# Reshaping a minibinder for small subunit processome component 20 homolog

Target, the small subunit processome component 20 homolog of Cacopsylla melanoneura (possibly one domain of it): MCFNWLAALAVKLSADELQSIALSALAPLVREMGTTEEKYADIRQAASEAANYYKKRLGSEVYLKLVATLQQRQDVRKAARKKERAQELIKNPQTAAKRKITKQLKRKEQKKKKMEIIKMKNKHKVK

Starting minibinder, 76 residues: SEAAIRAIVALLANPLFRRIYARQGREGEDDLFDFLLGLKRFLEREGDSSRTRRGIRDLDREERRMRRYYRRARNQ

Predicted starting complex, target first:
């Protein structure tokens, strides 16, 4: 159902026209077909059915080359996002140091408040 | 071909394609914009007509809408 509009492109465009946009049109279908979670099984099947329209129009050889290209692109982009997240963790060492210093200052201040309370109690008892 | 141009214009009137790319999140963002650009390049190659100009305007509008969507999703 949700992929019927992509399938419509495969039916209404000629093979040459379809080939010019096929890589981009197949991208969401191939990504959904690669999911493994049981809760997405219906979406995976629908994506597979829509992608089959592209396979029939383009032929198996062209289709498989496009799918391989898309899978490699997805792997490259996934690796780049993983690298980006790792670099952000390195970028913020000063923030971690500042938080540690702030906690130490709060502990010192709480300790001073406790000592003031003890002093007031001692004044009252000395008598 | 004229049939292809009409198919693209009809596709842009259907909001379901946005839901597919939105479901895929950041992983689908680049692919969506590659797809919209591919459709635009296709319409440009088909020639200058009222229908291709309408298609290109619809694609530009959809691109702006989806860039706003992904910008908001990134700021959450």
């Amino acid at each position: 159902m949700c992929f019927n509009w992509l399938a419509a492109l495969a039916v209404k465009l000629s093979a040459d026209e379809l080939q010019s946009i096929a890589l981009s049109a197949l991208a969401p279908l191939v990504r959904e077909m690669g999911t493994t979670e049981e809760k997405y099984a219906d979406i995976r099947q629908a994506a597979s059915e829509a992608a089959n329209y592209y396979k029939k129009r383009l032929g198996s050889e062209v289709y498989l080359k496009l799918v391989a290209t898309l899978q490699q692109r997805q792997d490259v982009r996934k690796a780049a996002r993983k690298k980006e997240r790792a670099q952000e963790l390195i970028k913020n060492p000063q923030t971690a140091a500042k938080r540690k210093i702030t906690k130490q200052l709060k502990r010192k201040e709480q300790k001073k408040k406790k000592m003031e309370i003890i002093k007031m109690k001692n004044k009252h008892k000395v008598k | 071909s004229e049939a292809a141009i009409r198919a693209i214009v009809a596709l842009l009137a259907n909001p379901l394609f946005r839901r597919i790319y939105a479901r895929q999140g950041r992983e689908g963002e680049d692919d969506l914009f590659d797809f919209l650009l591919g459709l635009k390049r296709f319409l440009e190659r088909e020639g200058d007509s009222s229908r291709t100009r309408r298609g290109i305007r619809d694609l530009d509008r959809e691109e702006r809408r989806m860039r706003r969507y992904y910008r908001r999703a990134r700021n959450q």

The site was mostly helical. It included a nonpolar stretch (target W5, L9, L13, I21, A25 and P28), the acidic target residues E17 and E32, and an arginine cluster (target R31, R73, R77 and R81). The binder met it with three helices.

Every structure and binding effect described here was computed, not measured. Each design was built on and compared with the incumbent, the best design up to that point, and all substitutions were in the binder.

## Design 1: D34->S/F35->W

In the binder's third helix, D34 formed salt bridges with target R73 and R77, while F35 lay against target W5, L9, S24 and A25. The predicted result for binding was a large loss relative to the incumbent. No reliable complex emerged. Serine gave up a charge and tryptophan may have crowded a snug site, but their effects could not be separated.

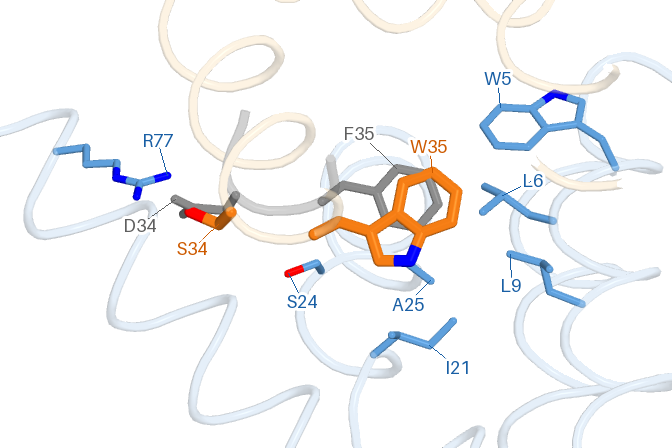
D34->S/F35->W laid onto the earlier pose near target W5, L9 and R77, with old side chains gray, new ones orange and target residues blue. Throughout, dashed lines are the polar contacts of just the one model drawn; the text goes by what most predictions agree on, which may be fewer bonds.

## Design 2: G28->A

Binder G28, in the third helix, only grazed target R31. Alanine was predicted to be a major setback, and the binder could not be placed with confidence. So faint a contact did not explain this, though there may have been no room for even a methyl group.

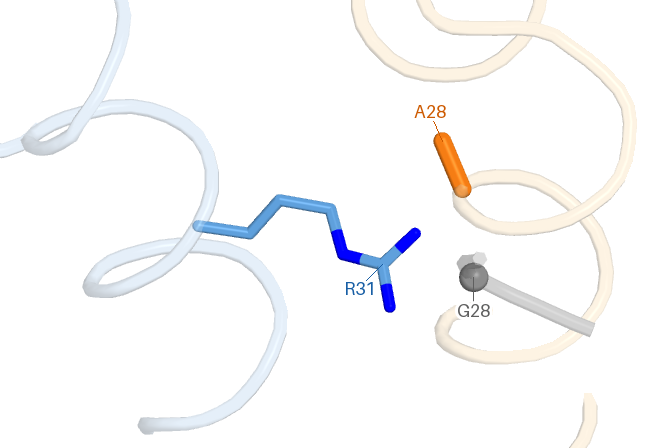
G28->A beside target R31.

## Design 3: Q24->Y/E46->A

Binder Q24, in the second helix, touched target P28 and R31 and hydrogen-bonded to target E32 and the P28 backbone. Binder E46, in the third, sat near the like-charged target E17. With both replaced, modelled recognition deteriorated sharply, leaving no dependable binding geometry. Removing a repulsion should be harmless, which cast suspicion on the bulky tyrosine without proving the case.

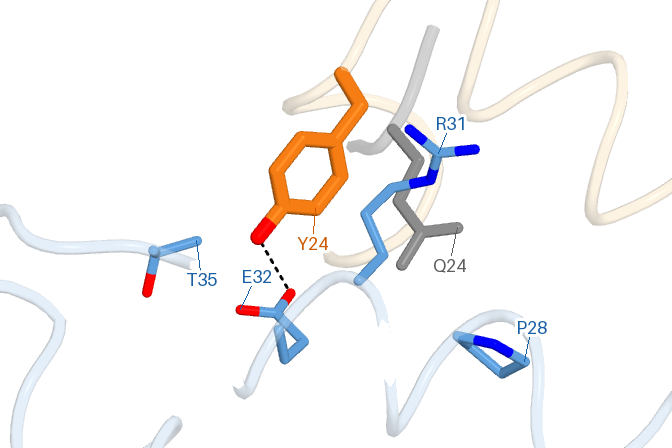
Q24->Y among target P28, R31, E32 and T35.

## Design 4: R23->W/F42->Y

Binder R23, in the second helix, paired with target E32 and leaned on target Y40 and I43. Binder F42, in the third, rested against target E17. Computed binding fell far below the incumbent's, and the arrangement of the complex was uncertain. Tryptophan could not keep the salt bridge and tyrosine enlarged an already big ring, so either may have contributed.

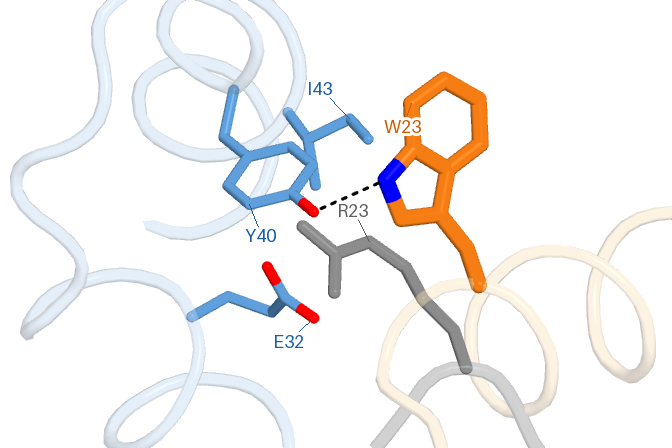
R23->W near target E32, Y40 and I43.

## Design 5: F42->I

This design changed only binder F42, the ring against target E17. The substitution was predicted to be a large improvement, and the design became the incumbent.

Isoleucine touched target L13 and I21 as well as E17, suggesting that a compact, branched side chain fitted this nonpolar patch better than a flat ring. Binder Y21 also gained a hydrogen bond to the backbone of target S24. Binder S1 lost its hydrogen bonds to target E17, and binder A4 left target L13.

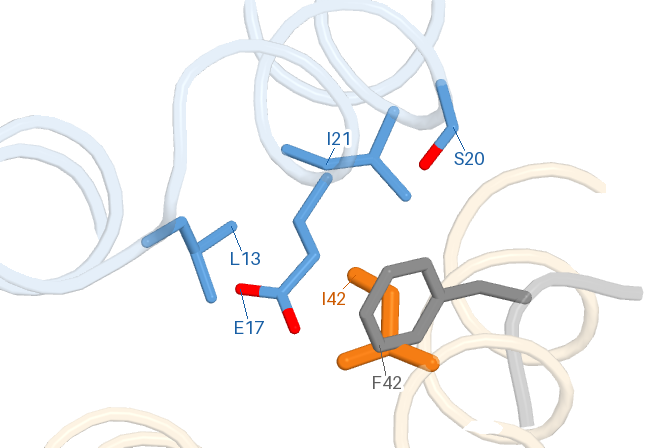
F42->I among target L13, E17, S20 and I21.

## Design 6: I8->Q

Binder I8, in the first helix, made only glancing contact with target L9. With glutamine there, predicted recognition deteriorated.

Q8 reached target L13 and hydrogen-bonded to target Y54, but the binder moved. Its L16 and F17 met target A46, while its A7, L11 and I20 lost target K12, L9 and F3, respectively. The new contacts apparently did not repay those given up.

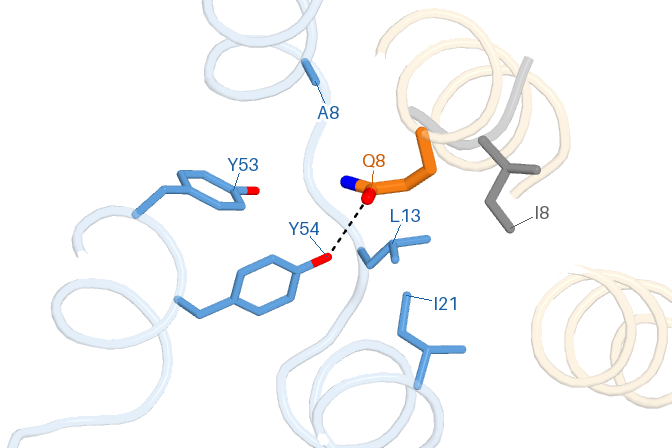
I8->Q near target L13, I21 and Y54, with the old binder laid onto the new pose.

## Design 7: E46->Y

Binder E46 still held its negative charge close to target E17. Predicted binding of the tyrosine variant was about level with the incumbent's, and the substitution was not kept. Y46 lay against target E17 and hydrogen-bonded to it. The repulsion was perhaps cheap to begin with, since water can screen charges at an interface's edge.

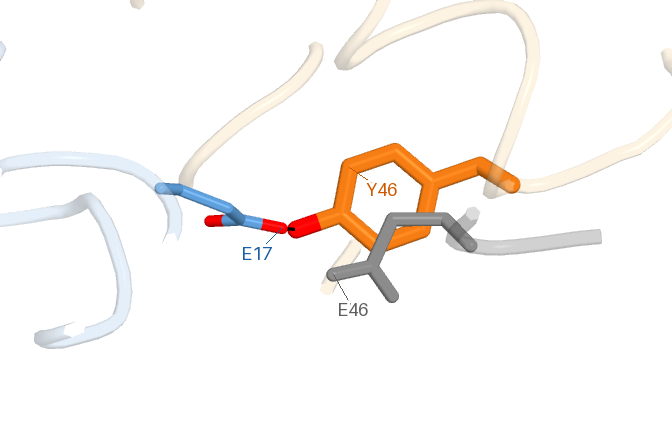
E46->Y beside target E17.

## Design 8: F17->L/E27->M

Binder F17, in the second helix, rested on target W5, and binder E27, in the third, formed salt bridges with target R31 and R81. The pair of substitutions was a predicted setback.

The binder shifted, and L17 found no lasting partner. M27 touched target R31, Q74 and R81 and made a backbone hydrogen bond with target R77, but had no charge to offer. Losing either the aromatic contact or the salt bridges could have been responsible.

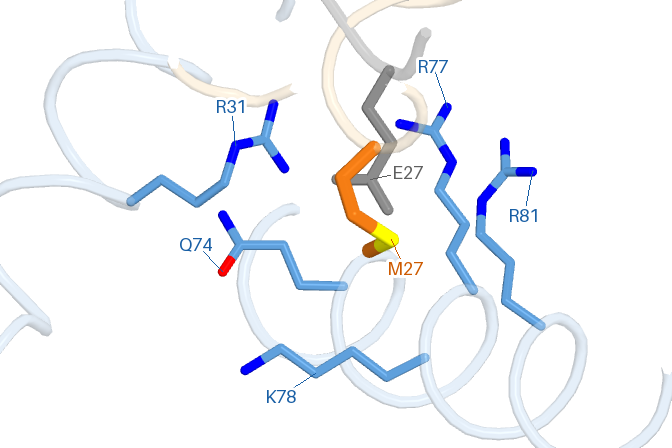
E27->M among target R31, Q74, R77 and R81.

## Design 9: Y21->K/F33->L

Binder Y21, in the second helix, covered target P28 and hydrogen-bonded to the backbone of target S24. Binder F33, in the third, had no consistent contact with the target. After these changes, modelled recognition deteriorated greatly.

Neither new residue engaged the target, and binder I20 slipped off target P28. Aromatic rings stack well on proline, so losing the tyrosine was the likelier cause, although L33 could have disturbed the binder's fold.

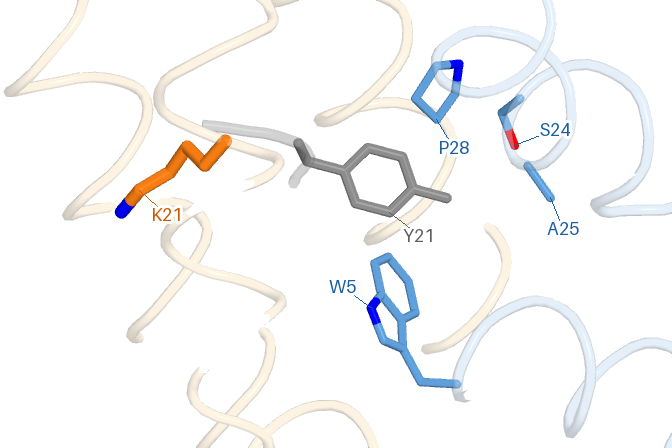
Y21->K near target W5, S24, A25 and P28.

## Design 10: L11->Y

Binder L11, in the first helix, nestled against target W5 and L9. The computed result for tyrosine was a large loss in binding.

Y11 merely brushed target A50, and the binder settled differently, losing the hydrogen bond from its Y21 and the contacts of its A7 and I20 with target K12 and F3. The ring was probably too large or too polar for the leucine's place.

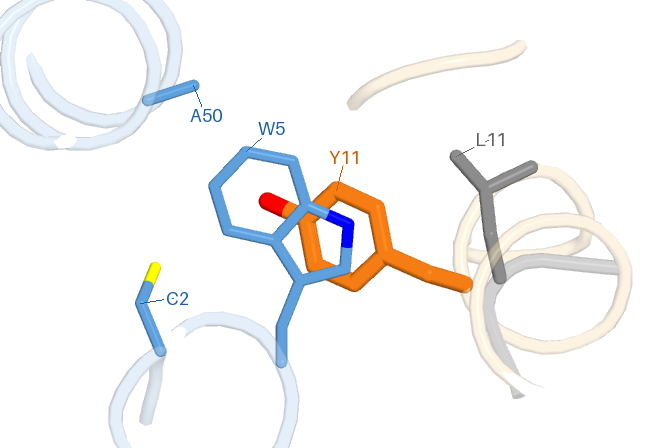
L11->Y near target C2, W5 and A50, with the old binder laid onto the new pose.

## Design 11: E27->Q/R45->V

Binder E27 bridged target R31 and R81, whereas binder R45, further along the third helix, had no persistent partner in the incumbent. This combination was predicted to be a severe setback.

The binder was displaced, Q27 kept only a contact with target R31, and V45 stayed unengaged. Glutamine has nearly glutamate's shape, which pointed to the missing charge, but valine also suits helices poorly and may have shared the blame.

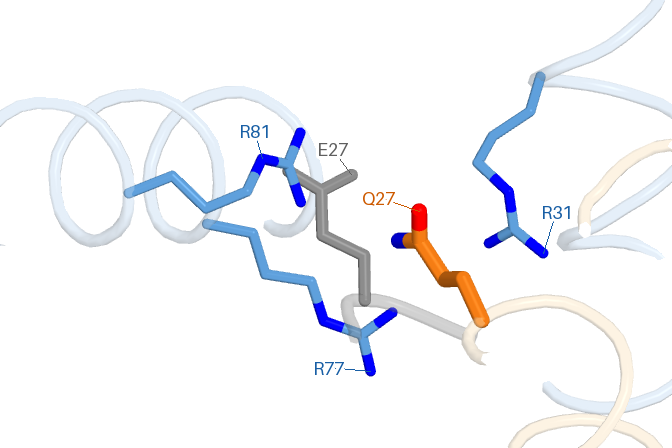
E27->Q facing target R31, R77 and R81.

## Design 12: A3->L/I8->P

In the first helix, binder A3 and I8 lightly touched target K12 and L9, respectively. With both replaced, predicted recognition deteriorated.

L3 made no lasting contact, while P8 met target W5 and L9. As in design 6, binder A7 lost target K12 and binder L11 lost target L9. Proline may have distorted the helix, though its effect was not isolated.

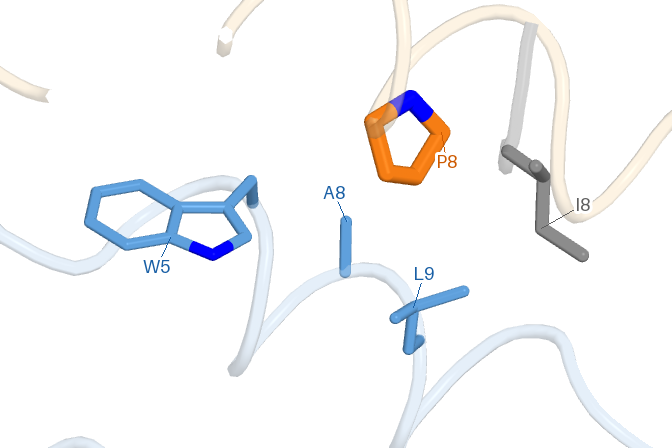
I8->P near target W5, A8 and L9, with the old binder laid onto the new pose.

## Design 13: Y21->A/R23->W

Binder Y21 engaged target S24 and P28, and binder R23 lay along target Y40 while pairing with target E32. Modelled binding ended far below the incumbent's.

A21 no longer reached the target, W23 touched only target I43, and binder I20 again lost target P28. Stripping both the ring and the salt bridge from the second helix probably loosened its hold, in unknown proportions.

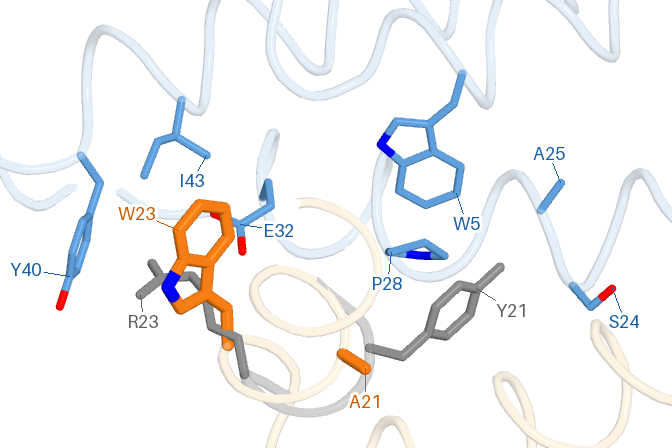
Y21->A/R23->W near target S24, P28, E32, Y40 and I43.

## Design 14: F17->Y

Binder F17 lay against target W5, and this substitution added just a hydroxyl. It was a predicted setback.

Y17 did not hold the contact, the binder repositioned, and its I42 lost target I21. Since leucine had also lost target W5, this spot seemed to prefer a ring that was wholly nonpolar.

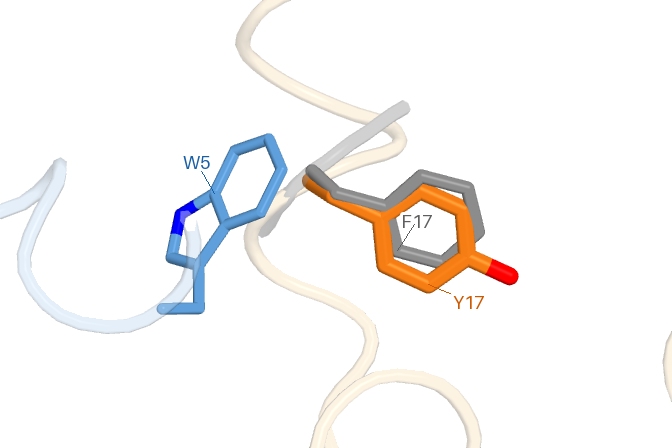
F17->Y beside target W5.

## Design 15: I42->R

Binder I42 sat against target L13, E17 and I21. With arginine there, computed recognition deteriorated drastically, and no trustworthy complex was obtained. Although arginine could in principle pair with target E17, a long, charged side chain was probably a poor match for the two nonpolar neighbors.

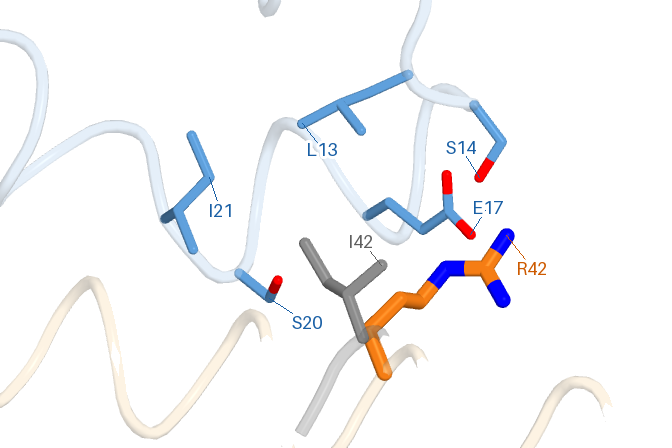
I42->R laid onto the earlier pose near target L13, E17 and I21.

## Design 16: A3->G/E27->D

Binder A3 skimmed target K12, and binder E27 formed salt bridges with target R31 and R81. The predicted result for binding was a gain over the incumbent, and both substitutions were kept.

G3 remained a marginal contact. D27 kept the salt bridges and added a close contact and a backbone hydrogen bond with target R77. Binder A4 regained target L13, and binder Q24 traded its hydrogen bond to target E32 for one to the backbone of target A27. The shorter acid plausibly fitted the arginine cluster more closely, though glycine may have helped too.

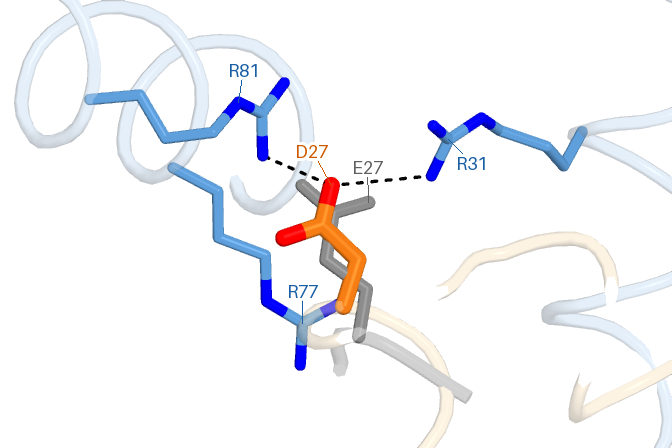
E27->D facing target R31, R77 and R81.

## What the target wanted

Design 16 was the best overall. It carried A3->G/E27->D/F42->I, had a confidently modelled interface and was predicted to bind far better than the starting design.

Final sequence: SEGAIRAIVALLANPLFRRIYARQGRDGEDDLFDFLLGLKRILEREGDSSRTRRGIRDLDREERRMRRYYRRARNQ

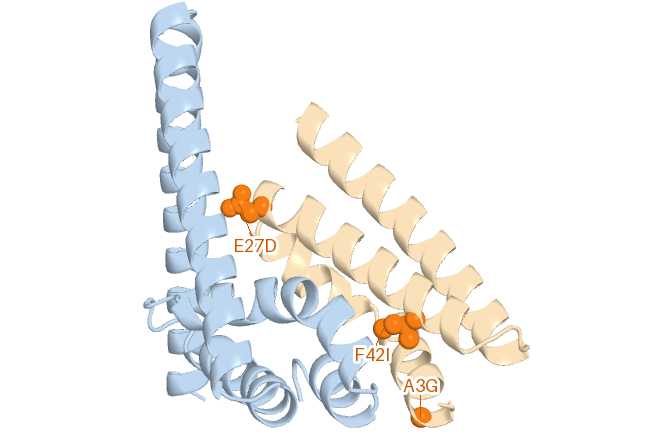
The whole final complex, with the target pale blue, the binder pale orange and side chains that differ from the start as orange spheres.

Along the nonpolar stretch, the predictions favored closely fitting hydrophobic residues: binder L11 against target W5 and L9, binder F35 against target L6, L9, S24 and A25, and above all binder I42 against target L13 and I21. Around target P28, they favored keeping the ring and hydroxyl of binder Y21, flanked by binder I20 and Q24.

Elsewhere they favored opposite charges, with binder D27 and D31 facing the target's arginines and binder R23 facing target E32. Evidence for binder positions 21, 23, 24, 27 and 35 came from paired substitutions, and binder D31 was never varied.

The predictions argued against adding bulk at binder positions 11 and 28, placing a charge at 42 or neutralizing 27. They also favored leaving binder I8 and F17 alone, although neither was a main contact in the final model. A new hydrogen bond at binder position 8 or 46 brought no predicted benefit, so a good fit in the existing pose appeared to matter more than an extra contact.